Side-chain edits in a minibinder for a DUF4391 protein

The target is a DUF4391 domain-containing protein from Bacteroidota.

Target sequence: MDIFDIPASARVGKVIPKNAFESYSNVKQKKLLTNLVARISWLYKLSPQTLNLKADEIKEIQIFKVELKIKEEIPLLLELIDKAIPYNIIFIIEKDTEIYLSTSVKHPHPLNENNSVIDWRFRTDWFQSNENKYSLNLKRNLDAVYHDFCNQLSGAPKMANKSLRDLVEYKQQLYTLEKEIEKLKASIANCKQFNRKVELNLRLNSVRDQLESLIKSPIMK

Starting binder sequence: GEAELEEARRELRAAVAELEARHPDGVVPLREYLLIMMRFSDNDALDDEEFDWVMERAEEAARRAQ

Predicted starting complex, target first:
Amino acid sequence: MDIFDIPASARVGKVIPKNAFESYSNVKQKKLLTNLVARISWLYKLSPQTLNLKADEIKEIQIFKVELKIKEEIPLLLELIDKAIPYNIIFIIEKDTEIYLSTSVKHPHPLNENNSVIDWRFRTDWFQSNENKYSLNLKRNLDAVYHDFCNQLSGAPKMANKSLRDLVEYKQQLYTLEKEIEKLKASIANCKQFNRKVELNLRLNSVRDQLESLIKSPIMK
Amino acid sequence: GEAELEEARRELRAAVAELEARHPDGVVPLREYLLIMMRFSDNDALDDEEFDWVMERAEEAARRAQ
């Protein structure tokens, strides 16, 4: 059952043999493909020709389905496919009746145009496929289609009126502050010196304040 | 018609051959084969038979890279 309402004109419907990806993958990725992936399908090509929508920065959007043998997170495999294809890809990751959605904003590597640099990967939690609340709003242009989809995955409703770049930067700022908090908590837990522990707690409180401020008032420059 | 479909299939295979000729060391990135298929996916030339053929070429190229 298709979870998006996409016109037949955009359907590709091809199974990609996973061994084509295995030959381009490192040892860890090969093991993951063998152990975790049952099938990779190229379901749809969203393009000006297939949808009769204009394209500006987002030229095409590909929709892939990855069927898993075991319910696991597969960021290294998604990275492999994302780096191989210059267009933005929406992934549907499926095990039995459960799915999650993922897509990555990316740009060409400045030193090697054949590689992409992933700016941010949006994803959902796992959910039952018959309870899908996510949609592709095939209106206006492809940039708007993709931006709206990323907004849906982002959990940041206050960013709905901002650019995709602003949304990505916001997510990156949140991640940086959250990682700093994790590092500070670990340092405090391992610290034996009282004065040092006090110093670390003061810094932790400062970073928490920064995070709270960012969430309440996403920075718009 | 059938003659027009066969010509489109020849164009697809010619594009793959041209791609492979540009890589004399036999090392052809997967993305190049995928981009050709994406170029031809809007017409009937990319049926299951032609898709499988292109994927076999990609697998052979990947084996030569090892």

All structures here are computed models, and every effect on binding is a prediction, not a measurement.

The first mutant changes the binder's methionine 38 to tyrosine and alanine 58 to leucine, and is predicted to impair binding severely. Met38, on helix 2, lies against the target's Trp42, Gln62, Ile85 and Tyr87, while Ala58, on helix 3, only grazes target Tyr24. The mutant cannot be placed reliably on the target. A rigid ring may fit poorly where flexible methionine sat, though either edit could be responsible. The starting sequence remains the working design.

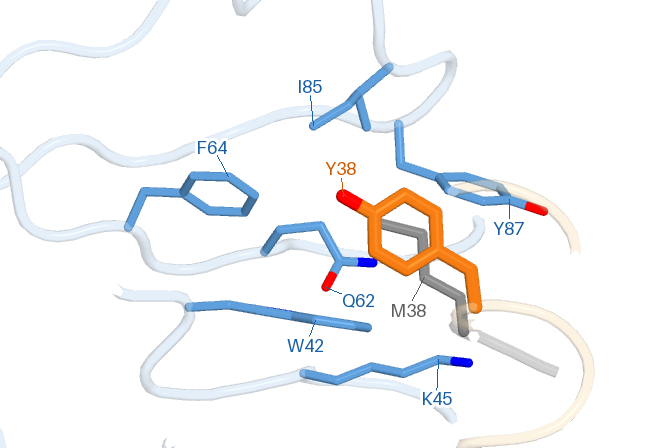
Binder methionine 38 (gray) to tyrosine (orange), with target Trp42, Lys45, Gln62, Phe64, Ile85 and Tyr87 in blue. Only one of the repeated predictions is pictured each time, with dashes for its possible hydrogen bonds; a bond that most other predictions lack is treated as absent in the text.

Changing aspartate 48 to tyrosine and glutamate 59 to asparagine is predicted to impair binding. Both sit on helix 3, where Asp48 forms a salt bridge with target Lys14 and Glu59 hydrogen-bonds to target Asn19. Removing both carboxylates may weaken these polar links, but the mutant's position is too uncertain to confirm it.

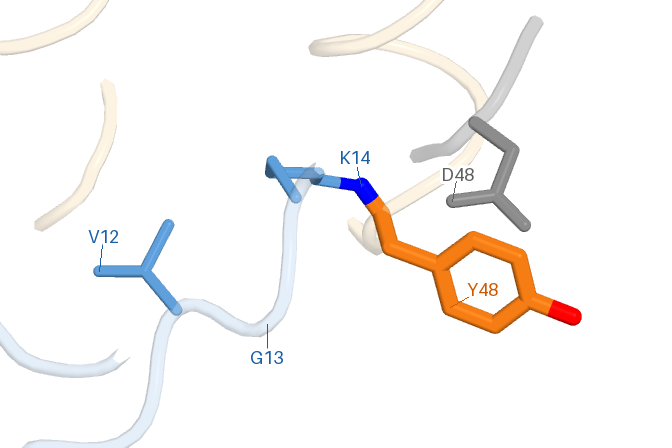
Binder aspartate 48 to tyrosine, with target Val12, Gly13 and Lys14.

Leucine 35 to arginine, paired with methionine 55 to serine, is also predicted to impair binding. Leu35 rests on target Pro86 and Tyr87, and Met55 on target Pro17. No dependable complex emerges, plausibly because polar side chains are poor replacements on these largely nonpolar surfaces.

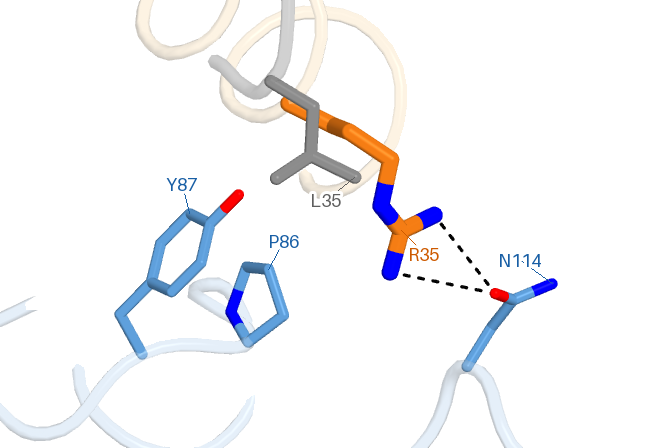
Binder leucine 35 to arginine, with target Pro86, Tyr87 and Asn114.

The next mutant, methionine 38 to glutamine with alanine 61 to valine, is predicted to impair binding greatly. Its placement is unresolved. Because Ala61 has no lasting contact with the target, suspicion falls on position 38: glutamine is about as long as methionine, but would bring a polar amide among mostly hydrophobic neighbors.

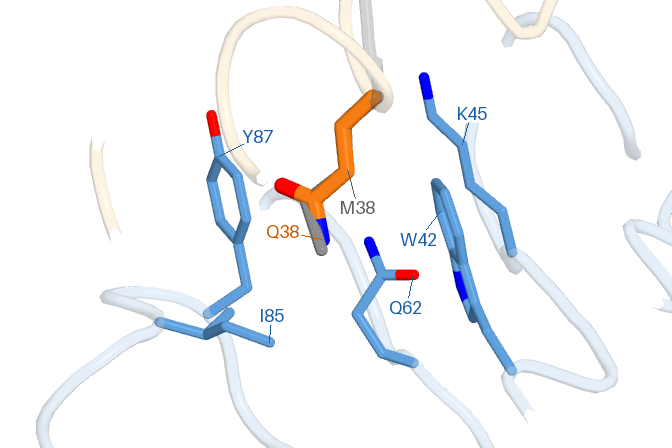
Binder methionine 38 to glutamine, with target Trp42, Lys45, Gln62, Ile85 and Tyr87.

Together, phenylalanine 51 to tyrosine and alanine 62 to valine are predicted to improve binding. Phe51 lies along target Lys14, Val15 and Ile16. Tyrosine keeps the Lys14 contact and adds a hydrogen bond to the Val15 backbone, whereas Val62 loses alanine's contacts with target Ser23 and Tyr24. Elsewhere, binder Arg31 gains hydrogen bonds to target Tyr24 and Asn115, and binder Asp42 gains one to target Ser47. The tyrosine hydroxyl is a plausible contributor, although its effect is not isolated. Both edits enter the working design.

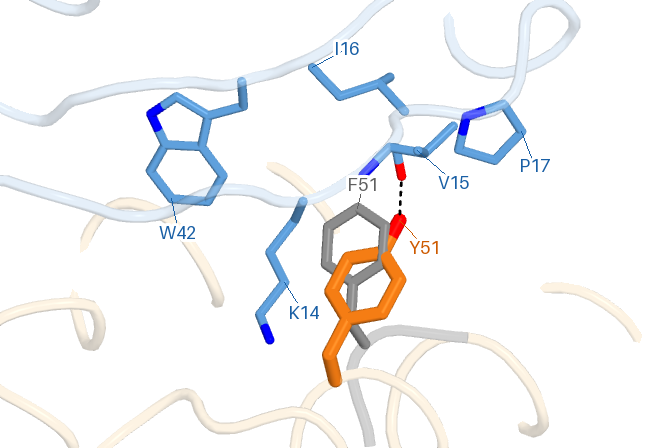
Binder phenylalanine 51 to tyrosine, with target Lys14, Val15, Ile16, Pro17 and Trp42.

On this background, arginine 31 to valine with methionine 38 to tryptophan is predicted to impair binding sharply. Arg31 hydrogen-bonds to target Tyr24 and Asn115 and to the backbone of Ala84 and Asn114, a network that valine's side chain cannot supply. Tryptophan may also crowd the site that Met38 fills. Both explanations are inferences, since the mutant finds no convincing position.

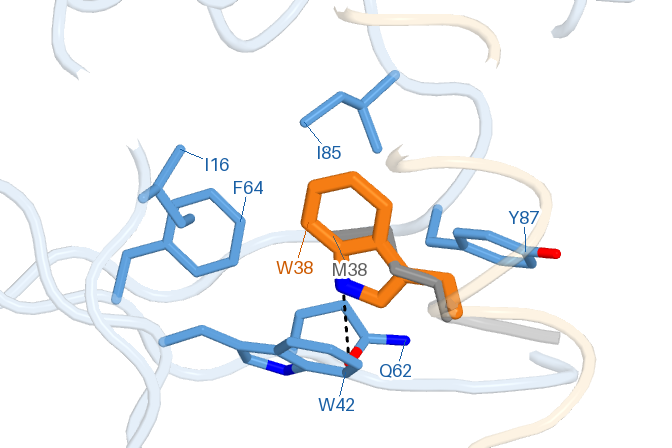
Binder methionine 38 to tryptophan, with target Ile16, Trp42, Gln62, Phe64, Ile85 and Tyr87.

A mutant carrying leucine 35 to isoleucine and leucine 46 to valine is predicted to impair binding severely. In the working design, Leu35 touches target Ile85 and Pro86, and Leu46 touches target Trp42. Ile35 retains only Pro86, and Val46 has no persistent partner. Both new residues branch at the beta carbon, which suits helices less well, so the cost may combine lost packing with weaker helices.

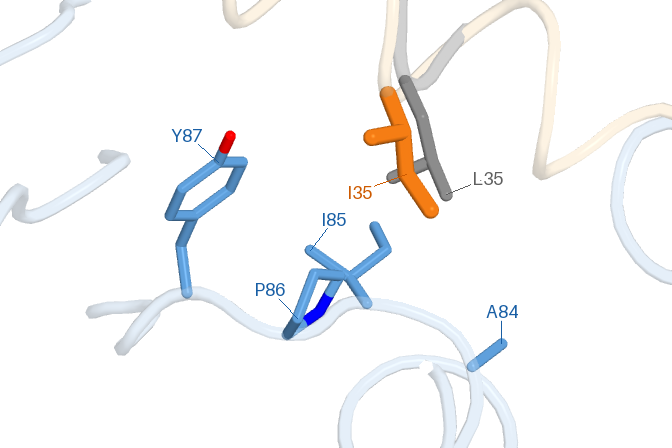
Binder leucine 35 to isoleucine, with target Ala84, Ile85, Pro86 and Tyr87.

With leucine 30 to glutamine and leucine 35 to phenylalanine, binding is predicted to stay about the same. Gln30 keeps leucine's contacts with target Asn19 and Ala20 but loses Pro17. Phe35 holds target Ile85 and Pro86 and also reaches Asn114, while binder Arg31 stops packing against target Ala84. Gains and losses may cancel, and neither edit is kept.

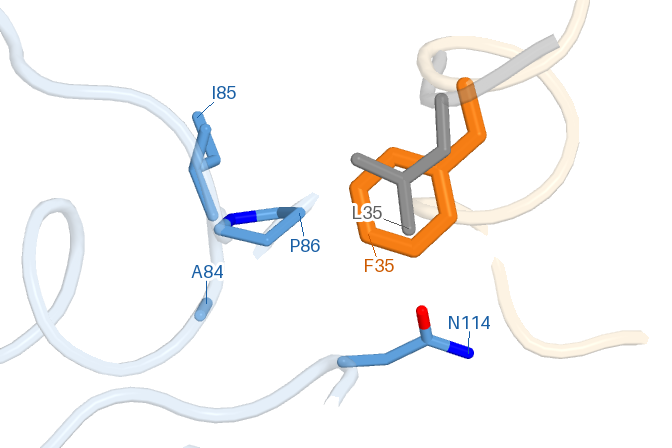
Binder leucine 35 to phenylalanine, with target Ala84, Ile85, Pro86 and Asn114.

Serine 41 to alanine, combined with aspartate 47 to isoleucine, is predicted to improve binding greatly. Ala41 stays against target Trp42 and trades serine's hydrogen bond to target Lys45 for packing. Ile47 leans on target Lys14, which aspartate only brushed. Binder Leu34 and Asp42 also gain contacts with target Trp42 and Thr50, respectively, although binder Leu46 leaves Trp42. Lysine has a long hydrocarbon stem beneath its charge, which may explain why nonpolar neighbors suit it here. The working design takes both edits.

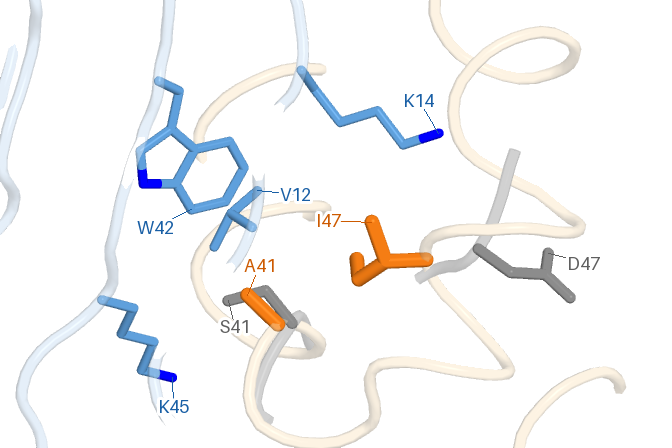
Binder serine 41 to alanine and aspartate 47 to isoleucine, with target Val12, Lys14, Trp42 and Lys45.

Changing leucine 30 to alanine and leucine 35 to serine is predicted to impair binding drastically. Leu30 covers target Pro17, Asn19 and Ala20, and Leu35 covers target Pro86. The mutant yields no trustworthy arrangement, perhaps because two small side chains leave too little surface to seat helix 2.

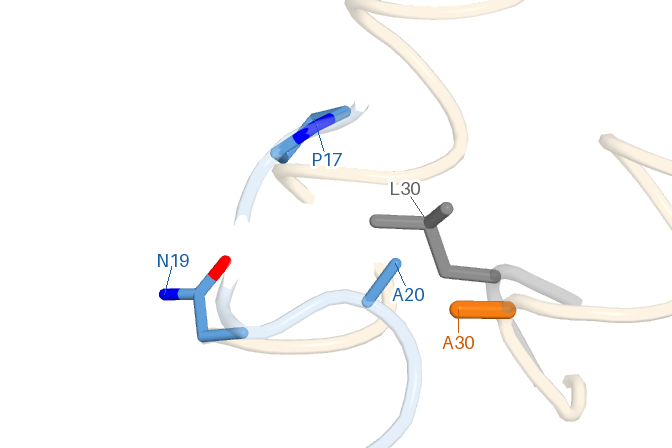
Binder leucine 30 to alanine, with target Pro17, Asn19 and Ala20.

Two loop edits, proline 29 to serine and aspartate 42 to asparagine, are predicted to leave binding essentially unchanged. Either residue at position 29 merely skims target Ser23 and Tyr24. Asn42 replaces the salt bridge to target Lys45 with a hydrogen bond and keeps Gln49, but loses Ser47 and Thr50. A neutral polar partner for Lys45 may be enough, although new contacts, including a backbone hydrogen bond between binder Arg39 and that lysine, could compensate. The working design stays as it is.

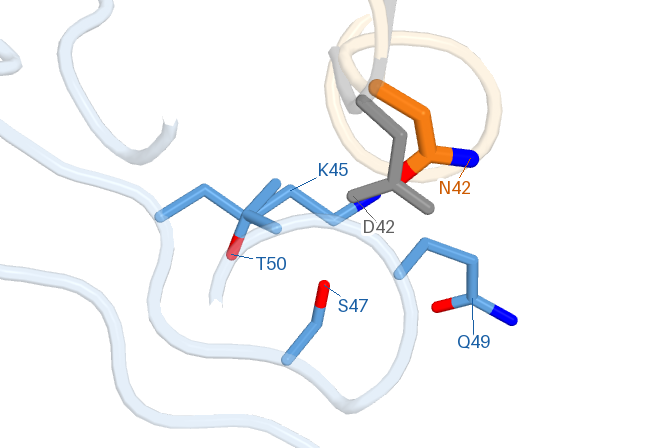
Binder aspartate 42 to asparagine, with target Lys45, Ser47, Gln49 and Thr50.

Isoleucine 47 to aspartate with glutamate 59 to tyrosine is predicted to impair binding. Tyr59 settles on target Pro17, which glutamate hardly reached, but Asp47 gives up most of the contact with target Lys14. Binder Leu34 and Tyr51 also lose target Trp42. The result is consistent with packing being more useful than negative charge at position 47, though Tyr59 may share the blame.

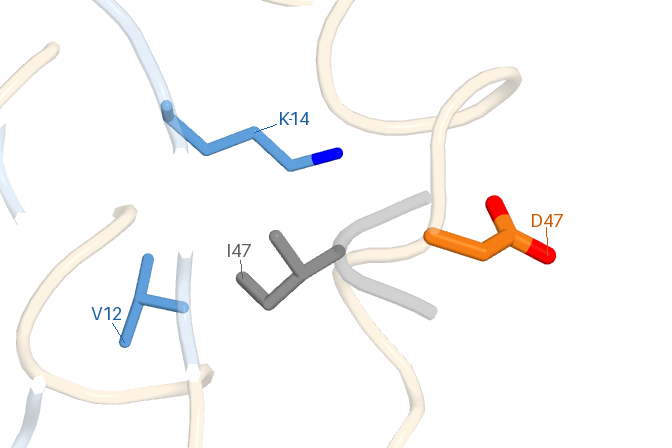
Binder isoleucine 47 to aspartate, with target Val12 and Lys14.

The mutant with leucine 35 to lysine and glutamate 59 to phenylalanine is predicted to impair binding severely. Its contacts cannot be assigned with confidence. Glu59 has only a glancing contact with target Pro17, so the likelier cause is a charge replacing the leucine against target Pro86. That would agree with the arginine and serine mutants at position 35, though each also carries a second edit.

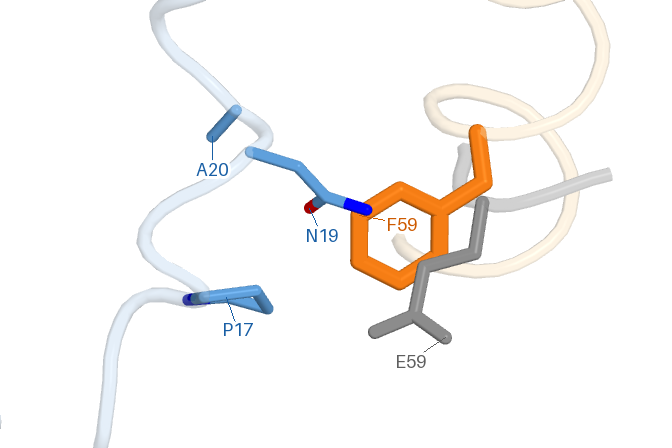
Binder glutamate 59 to phenylalanine, with target Pro17, Asn19 and Ala20.

Made together, arginine 31 to leucine and glutamate 32 to valine are predicted to impair binding greatly. The binder adopts a different orientation, with Leu31 against target Leu80, Ile81 and Ala84 and the arginine's hydrogen bonds gone. Val32 loses glutamate's faint contact with target Tyr24. The shift suggests that Arg31 helps determine where the binder sits.

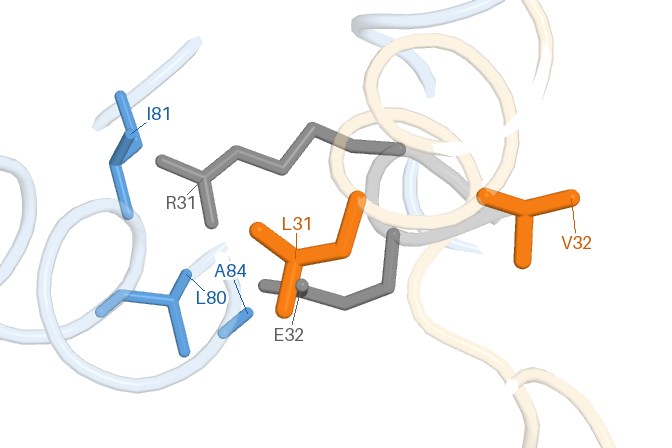
Binder arginine 31 to leucine and glutamate 32 to valine, with the previous binder overlaid on the mutant and target Leu80, Ile81 and Ala84 shown.

Leucine 30 to valine, along with aspartate 44 to arginine, is predicted to improve binding. Val30 keeps target Asn19 and Ala20 but releases Pro17. Whereas Asp44 scarcely meets target Arg11, Arg44 lies against it and hydrogen-bonds to the backbone of target Ala8. These gains may outweigh the closeness of two positive charges. However, binder Asp48 loses its salt bridge to target Lys14, and binder Arg31 loses its packing with target Asn114 and its hydrogen bond to Asn115, so the contacts explain the result only partly. Both edits are kept.

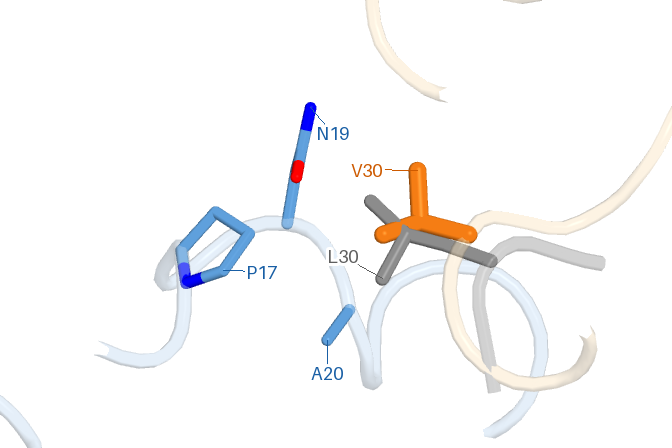
Binder leucine 30 to valine, with target Pro17, Asn19 and Ala20.

This working design is the best of the series and is predicted to bind far better than the start, with a confidently modeled interface. It differs from the start at Val30, Ala41, Arg44, Ile47, Tyr51 and Val62.

Final binder sequence: GEAELEEARRELRAAVAELEARHPDGVVPVREYLLIMMRFADNRALIDEEYDWVMERAEEAVRRAQ

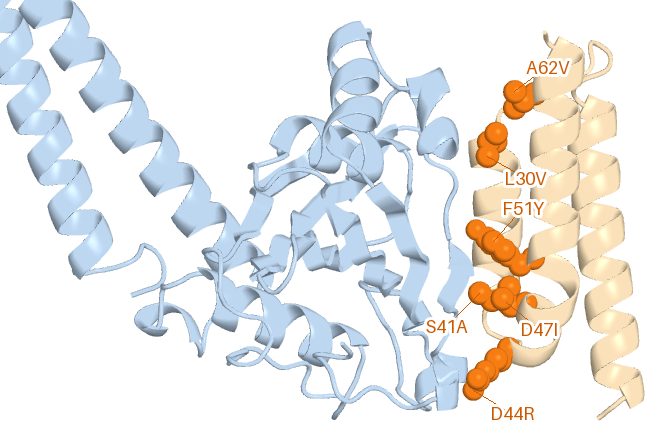
The final complex, with the target in pale blue, the binder in pale orange and side chains that differ from the start as orange spheres.

For this target, the predictions favor an interface built on binder helix 2. Flexible, nonpolar Met38 fits among target Trp42, Phe64, Ile85 and Tyr87, supported by Leu34 and a small Ala41, while Arg31 supplies hydrogen bonds. Position 35 appears to need leucine or phenylalanine against target Pro86, position 30 accepts medium-sized side chains, and position 42 suits a polar partner for target Lys45. On helix 3, the favored design sets Ile47 and Tyr51 against target Lys14 and Met55 against target Pro17, with Tyr51 and Arg44 bonding to the target backbone. Because the edits come in pairs, individual effects remain inferred, but the predictions argue against aromatic or polar replacements at 38, aliphatic residues at 31, aspartate at 47, and charged, small polar or beta-branched side chains at 35.